The target is endonuclease III from Fervidicoccus fontis, and the binder is an 82-residue minibinder.

Target sequence: MRELKYEQKEGNSELRSPLNTCGEKGYYVLFLKCTRDVNVKIKDRGEFYFKRGYYAYIGSSFIRGGIQARLRHHLKKKKKKFWHIDFLTSNESFTIAGYICLSSQKRGLEAELAEAAEEYCEPYIKGFGATDTKDAGHLFFIGEDVFEFLYHFMKGLFA

Starting binder: MSEFAELIEELRDTYDVRTSLISKQEPSLRIDLGGDESFRIVIGSPDGDLTKEQLREFLEAAENSEVDWDALAEVEEYLEED

Here is the predicted structure of the unmutated complex.
Amino acid sequence: MRELKYEQKEGNSELRSPLNTCGEKGYYVLFLKCTRDVNVKIKDRGEFYFKRGYYAYIGSSFIRGGIQARLRHHLKKKKKKFWHIDFLTSNESFTIAGYICLSSQKRGLEAELAEAAEEYCEPYIKGFGATDTKDAGHLFFIGEDVFEFLYHFMKGLFA
Amino acid sequence: MSEFAELIEELRDTYDVRTSLISKQEPSLRIDLGGDESFRIVIGSPDGDLTKEQLREFLEAAENSEVDWDALAEVEEYLEED
């Protein structure tokens, strides 16, 4: 109830939060811009080199607050670092360039989304954000052209 | 027309594609694909980190969508400032 009330306030006709347009449950892709070559220490994985360019991170939320709450967390610079991606989104060399919301009640689509992304690029850090070391990572290096990624990703999902 | 724009045009055969301006201060565009499940792409951010060229490409994809012409004009004016 508070979440619905909050969303109604945020959705007024003159100023709308982009996050209010996402559905409650499902999947998202977060686009990050790395503005310079940087090394980032990720708590339980060590230190990783990130080259300048765009990255795509695939995530999901089927718990309280859904996709909207999860993306709102990712947009904060100052936050508790719970997920591996938090070490990137809180780093000054990363900014958010956009996102995709896929509202769905179907669980287990992470692999399908990752396969669509893999038609364009390989996972940047094996197992990043995954709970199983056998799974492909959820982070992909796109390079300089977000729209080339979008074309291949969407074609893989919808064509 | 770019490959992305061509794909969005192709998807209109299956989906009710809509485009809207989300923010007047830092233009952010949304493309929505209608259906049983919703798929929304938002390009832009509160920090304005997209290049104007990237925003122009997103606008090209929106050209044949249902668009508020006043909102489109505001985005085009923003793009012309630099």
């Amino acid at each position: 109830m508070r979440e619905l009330k909050y969303e109604q306030k945020e959705g007024n006709s003159e100023l709308r939060s982009p996050l209010n347009t996402c559905g409650e449950k499902g999947y998202y892709v977060l686009f990050l811009k790395c503005t310079r070559d940087v090394n980032v220490k990720i708590k339980d994985r060590g230190e990783f080199y990130f080259k300048r360019g765009y990255y795509a991170y695939i995530g999901s939320s089927f718990i309280r607050g859904g996709i909207q709450a999860r993306l709102r967390h990712h947009l904060k610079k100052k936050k508790k670092k719970f997920w591996h991606i938090d070490f990137l989104t809180s780093n000054e060399s990363f900014t958010i360039a956009g996102y995709i919301c896929l509202s769905s009640q179907k669980r287990g689509l992470e692999a399908e989304l990752a396969e669509a992304a893999e038609e364009y690029c390989e996972p940047y850090i094996k197992g990043f954000g995954a709970t199983d070391t056998k799974d492909a990572g959820h982070l992909f290096f796109i390079g300089e052209d977000v729209f080339e990624f979008l074309y291949h990703f969407m074609k893989g999902l919808f064509a | 027309m770019s490959e992305f724009a061509e794909l969005i045009e192709e998807l209109r055969d299956t989906y009710d594609v809509r485009t809207s301006l989300i923010s007047k201060q830092e233009p952010s565009l949304r493309i929505d694909l209608g259906g049983d499940e919703s798929f929304r792409i938002v390009i832009g951010s509160p920090d304005g980190d997209l290049t104007k060229e990237q925003l122009r490409e997103f606008l090209e994809a929106a050209e044949n969508s249902e668009v508020d012409w006043d909102a489109l004009a505001e985005v085009e004016e923003y793009l012309e400032e630099d």

The site combines an exposed strand, roughly A97 to S103, with a helix bearing F147, Y151, M154 and F158. The binder pairs its third strand with that strand and rests two helices against the helical face. All structures and outcomes here come from computation, and none has been measured.

## Trial 1: I22V/S38R

Binder I22 rests on target P18, while binder S38 makes backbone and side-chain hydrogen bonds to target S103. Predicted affinity falls. V22 only grazes the target, and R38 forms a salt bridge with target E112 but loses the S103 bonds as the pose shifts. Frayed strand pairing may be the cost, though either substitution could contribute.

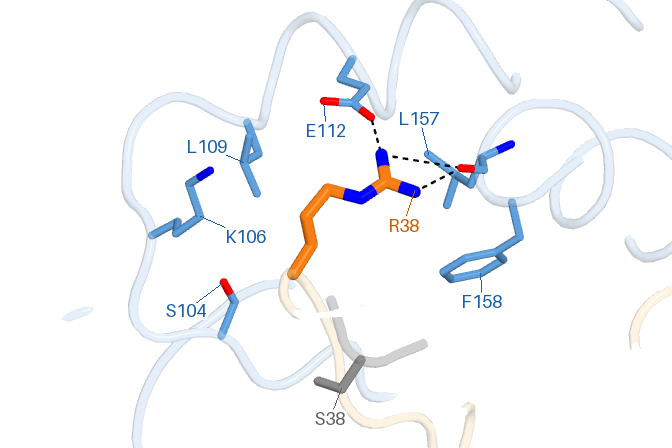
S38R near target S104, E112 and L157, with the old binder overlaid on the new pose (old side chain gray, new orange, target blue). Throughout, dashed lines are the polar contacts of just the one model drawn; a bond that most other predictions lack is treated as absent in the text.

## Trial 2: R30H/R40E

Binder R30 grazes target T21, and binder R40 hydrogen-bonds to the backbones of target T21 and C101. Predicted affinity rises, and this becomes the incumbent. In a shifted pose, H30 has no stable contact, while E40 keeps the C101 pairing, hydrogen-bonds to T21 and touches target P18. The shorter glutamate may fit better, but the two effects are not separated.

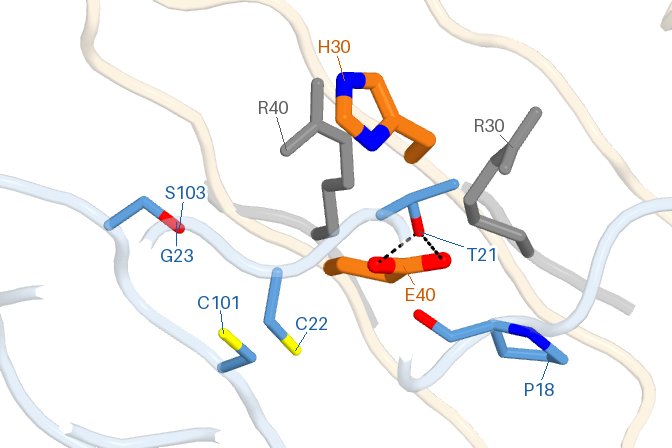
R30H/R40E near target P18, T21 and C101.

## Trial 3: R56I

R56, in the binder's second helix, has no stable target contact. Predicted affinity holds level, and the incumbent stays. Isoleucine makes no contact either, which probably explains the tolerance.

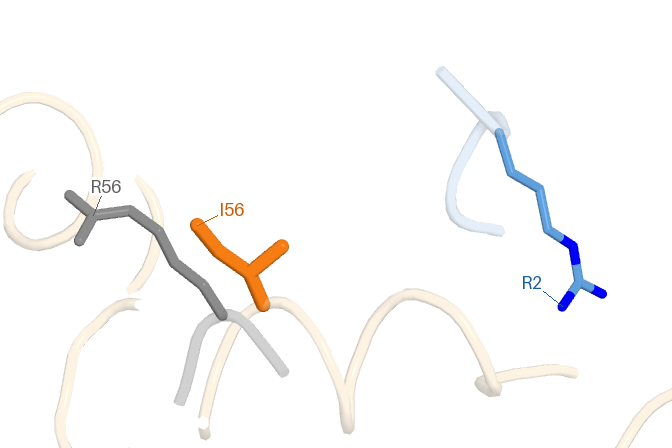
R56I with target R2.

## Trial 4: I22N

In the incumbent, first-strand I22 lies against target R16, S17 and P18. The substitution lowers predicted affinity. N22 lets go of this loop and the pose moves, suggesting that a small polar amide cannot replace isoleucine's nonpolar packing.

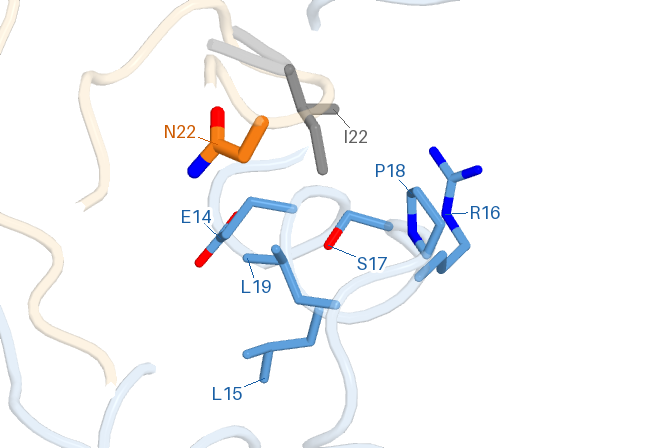
I22N beside target R16, S17 and P18.

## Trial 5: T19V/P46D

Neither T19, in the binder's first strand, nor P46, in a loop, consistently touches the target. Predicted affinity is essentially unchanged, and the pair is not kept. D46 brushes target I96, and binder D49 gains a salt bridge to target K33, without evident net benefit.

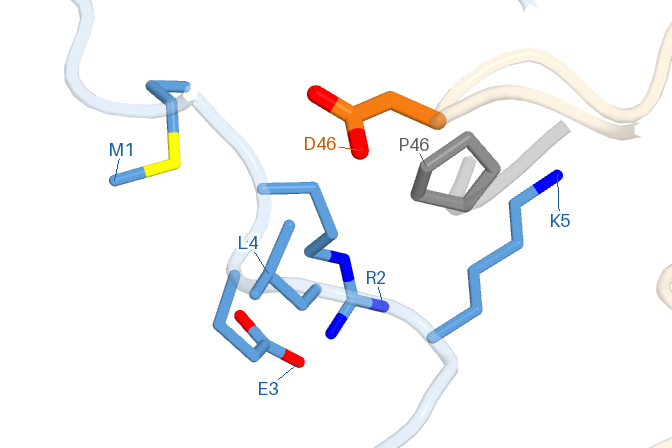
P46D near target M1 to K5, with the old binder overlaid on the new pose.

## Trial 6: L33R/L72D

Binder L33, in the second strand, sits against target F158; binder L72, in the third helix, has no stable target contact. Predicted affinity falls sharply, and no reliable pose emerges. Charge could spoil the packing against F158, the binder's own fold, or both.

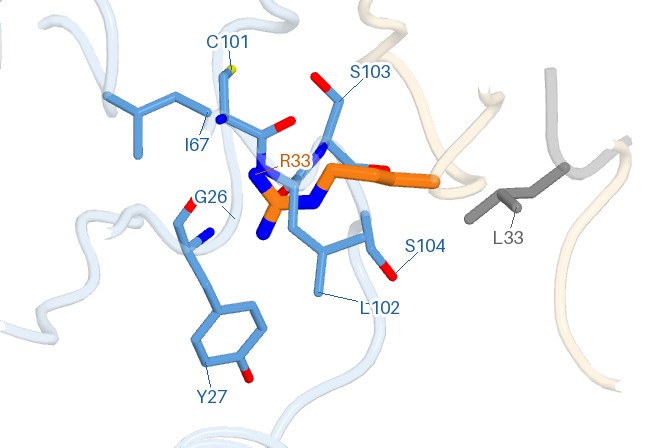
L33R overlaid on the earlier pose, near target Y27, L102 and S103.

## Trial 7: F39H

Binder F39 reaches from the third strand to target I100, L102, M154 and F158. With histidine, predicted affinity drops. Only the L102 and F158 contacts survive, so the smaller, more polar ring seems a poorer match for this hydrophobic pocket.

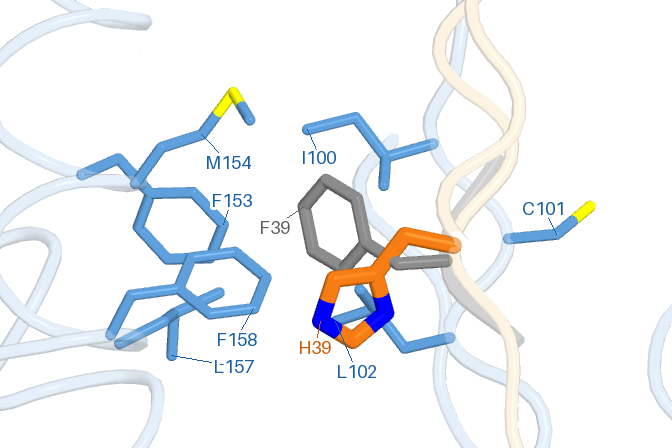
F39H among target I100, L102, M154 and F158.

## Trial 8: I43K/D68L

I43, also on the binder's third strand, nestles against target F31, F147 and L150, while binder loop residue D68 has no lasting contact. The fall in predicted affinity is large. K43 retains only F147, L68 stays unengaged, and the pose shifts. Lysine in a nonpolar patch is the likelier cause, though it is not tested alone.

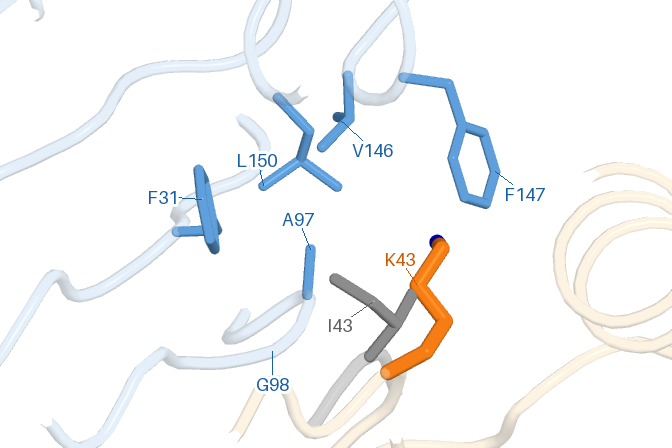
I43K among target F31, F147 and L150.

## Trial 9: D36E/L59R

Binder loop residue D36 brushes target S103, and L59, in the binder's second helix, brushes target R2. Predicted affinity declines. E36 still grazes S103, R59 has no stable contact, and the pose moves. These marginal contacts explain little; losing leucine may disturb packing within the binder.

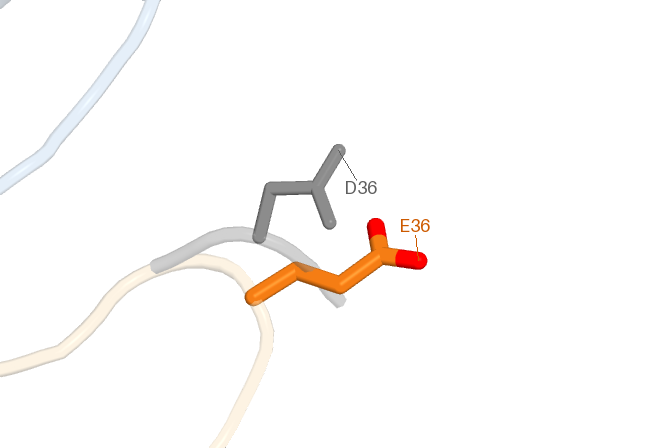
D36E, with no target residue near enough to draw.

## Trial 10: Y15T/L59N

Binder Y15 leans from a loop onto target F158, while binder L59 just reaches target R2. Predicted affinity falls steeply. The complex has no trustworthy pose from which to read contacts. Lost aromatic packing and an unsettled second helix are both plausible causes.

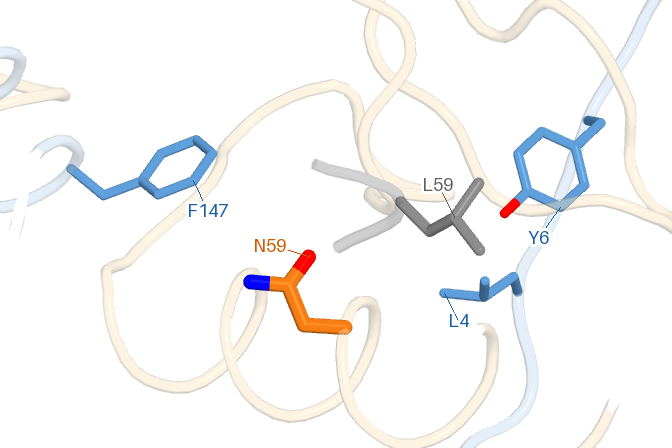
L59N overlaid on the earlier pose, near target L4, Y6 and F147.

## Trial 11: L7E/E63Y

L7, in the binder's first helix, contacts target Y151, M154 and K155; binder loop residue E63 has no regular target partner. A large drop in predicted affinity follows, and the binder cannot be placed reliably. Burying a carboxylate where leucine sat is probably costly, although E63Y may contribute.

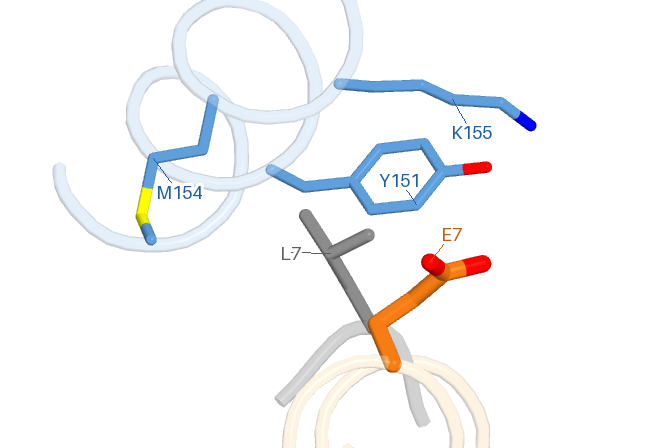
L7E overlaid on the earlier pose, beside target Y151, M154 and K155.

## Trial 12: I31V

I31, in the binder's second strand, lightly touches target M154. Predicted affinity falls. Valine, one carbon smaller, loses that touch, and binder E26 leaves target P18. The extra bulk may support packing at the interface or within the binder.

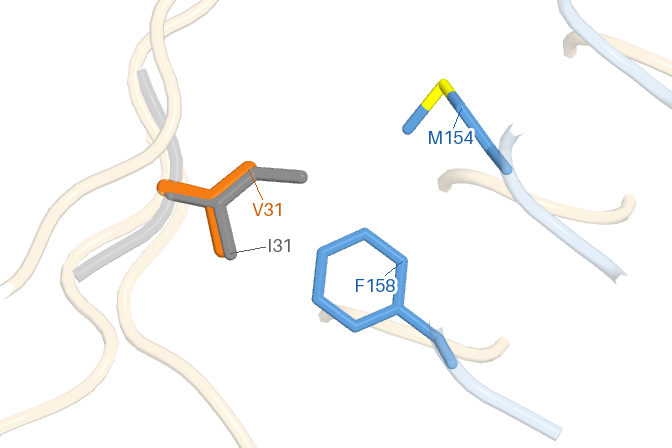
I31V near target M154 and F158.

## Trial 13: E60A

Binder E60, in the second helix, makes no persistent target contact. There is no real change in predicted affinity, so the incumbent stands. A60 is equally unengaged, and a new contact between binder F39 and target L157 brings no apparent gain.

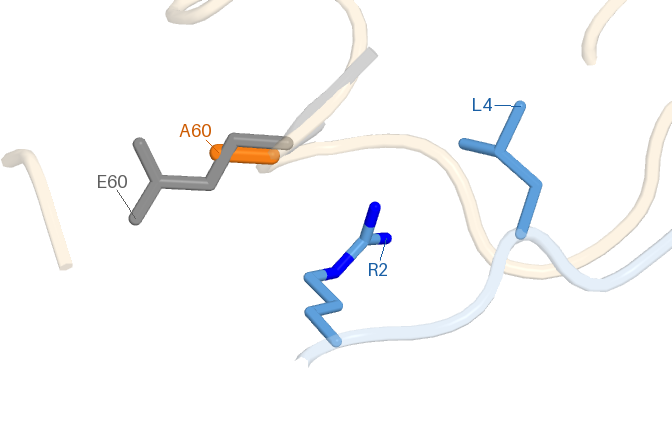
E60A near target R2 and L4.

## Trial 14: L33A/E37Q

Binder L33 contacts target F158, and binder E37, on the third strand, hydrogen-bonds to target S104. Together the substitutions reduce predicted affinity. Q37 preserves the bond, but A33 scarcely reaches F158, and binder F39 loses target I100 and M154. That suggests a loosened hydrophobic cluster, though the lost charge could also matter.

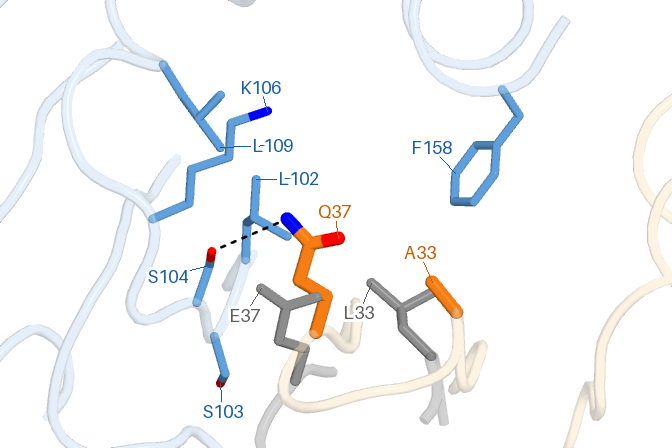
L33A/E37Q near target S104, K106 and F158.

## Trial 15: E37L

Binder E37, which touches and hydrogen-bonds to target S104, now changes alone. Predicted affinity goes down. L37 settles against target L102 instead, and binder Y15 loses target F158. The new nonpolar contact apparently cannot repay these losses.

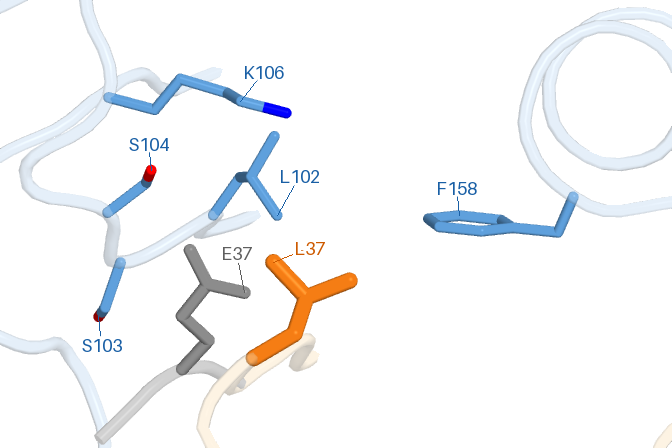
E37L near target L102, S104 and K106.

## Trial 16: S65K

Binder S65 lies in a loop without stable target contacts. Predicted affinity stays about the same, and the substitution is dropped. Lysine finds no target partner either, so its charge presumably matters little.

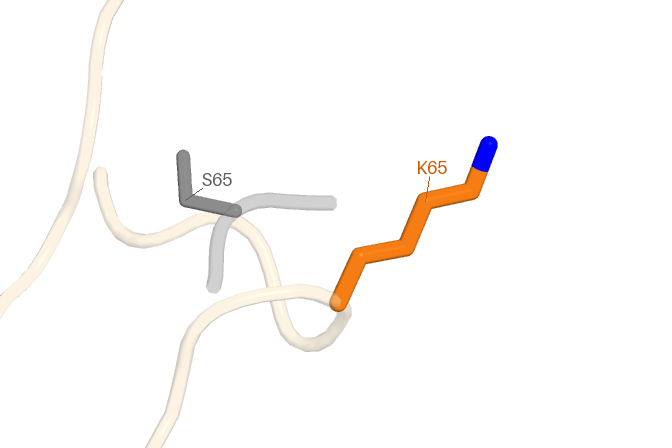
S65K, with the old binder overlaid on the new pose and no target residue in range.

## Trial 17: P27A

P27, in the binder's second strand, has no consistent target contact. Predicted affinity rises, making this the incumbent. A27 does not engage the target, but the pose shifts: neighbouring binder E26 trades target P18 for packing and hydrogen bonds with target S17, while binder I43 loses target F147. Removing proline's backbone constraint may let the strand settle against the target loop.

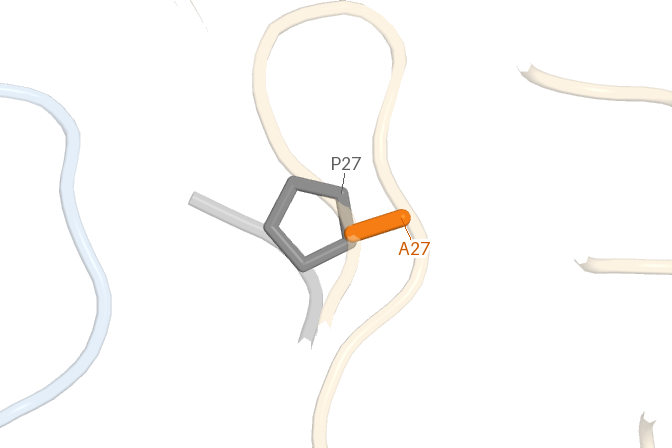
P27A, with no target residue close enough to show.

## Trial 18: D36G

Binder D36 only skims target S103. Predicted affinity hardly moves, and the incumbent is retained. Glycine skims the same residue, suggesting that the aspartate side chain adds little.

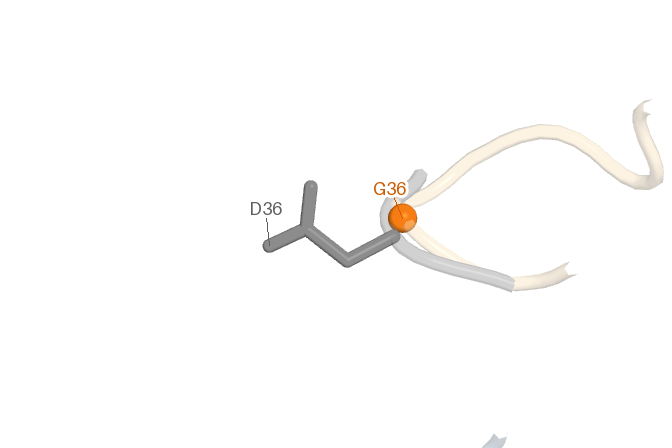
D36G, with no target residue within drawing range.

## What the predictions favor

The best design carries P27A/R30H/R40E, and its predicted affinity is far above the starting binder's, with a confidently modelled interface.

Final binder: MSEFAELIEELRDTYDVRTSLISKQEASLHIDLGGDESFEIVIGSPDGDLTKEQLREFLEAAENSEVDWDALAEVEEYLEED

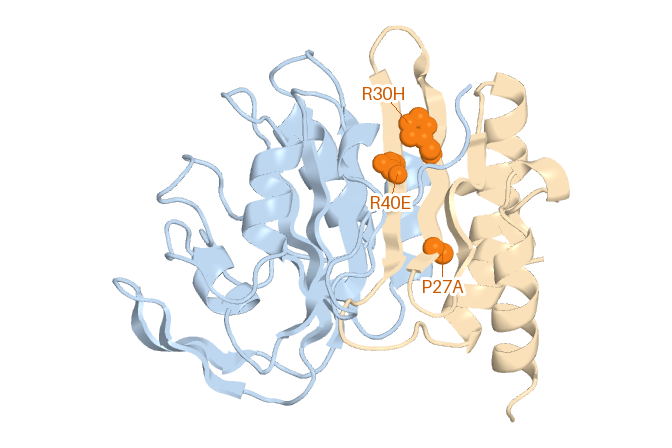
The final complex, with the target pale blue, the binder pale orange and the P27A/R30H/R40E side chains as orange spheres.

The predictions favor a binder strand whose S38, E40, V42 and G44 pair through the backbone with target S103, C101, Y99 and A97. Beside it they favor substantial hydrophobic side chains: binder F39 in the pocket around target I100 and L102, binder I43 at target F31, binder L7 at target Y151 and M154, and binder Y15 and L33 at target F158. Isoleucine is preferred at binder positions 22 and 31.

At the edges they favor hydrogen-bonding side chains, with binder E37 at target S104, binder E40 (introduced alongside H30) at target T21, and binder E26 at target S17, helped by alanine at binder position 27. Changes at the largely unengaged binder positions 56, 60 and 65 make little difference. The predictions argue against shrinking the hydrophobic residues or making them polar or charged, possibly including binder L59, although much of that evidence comes from paired substitutions.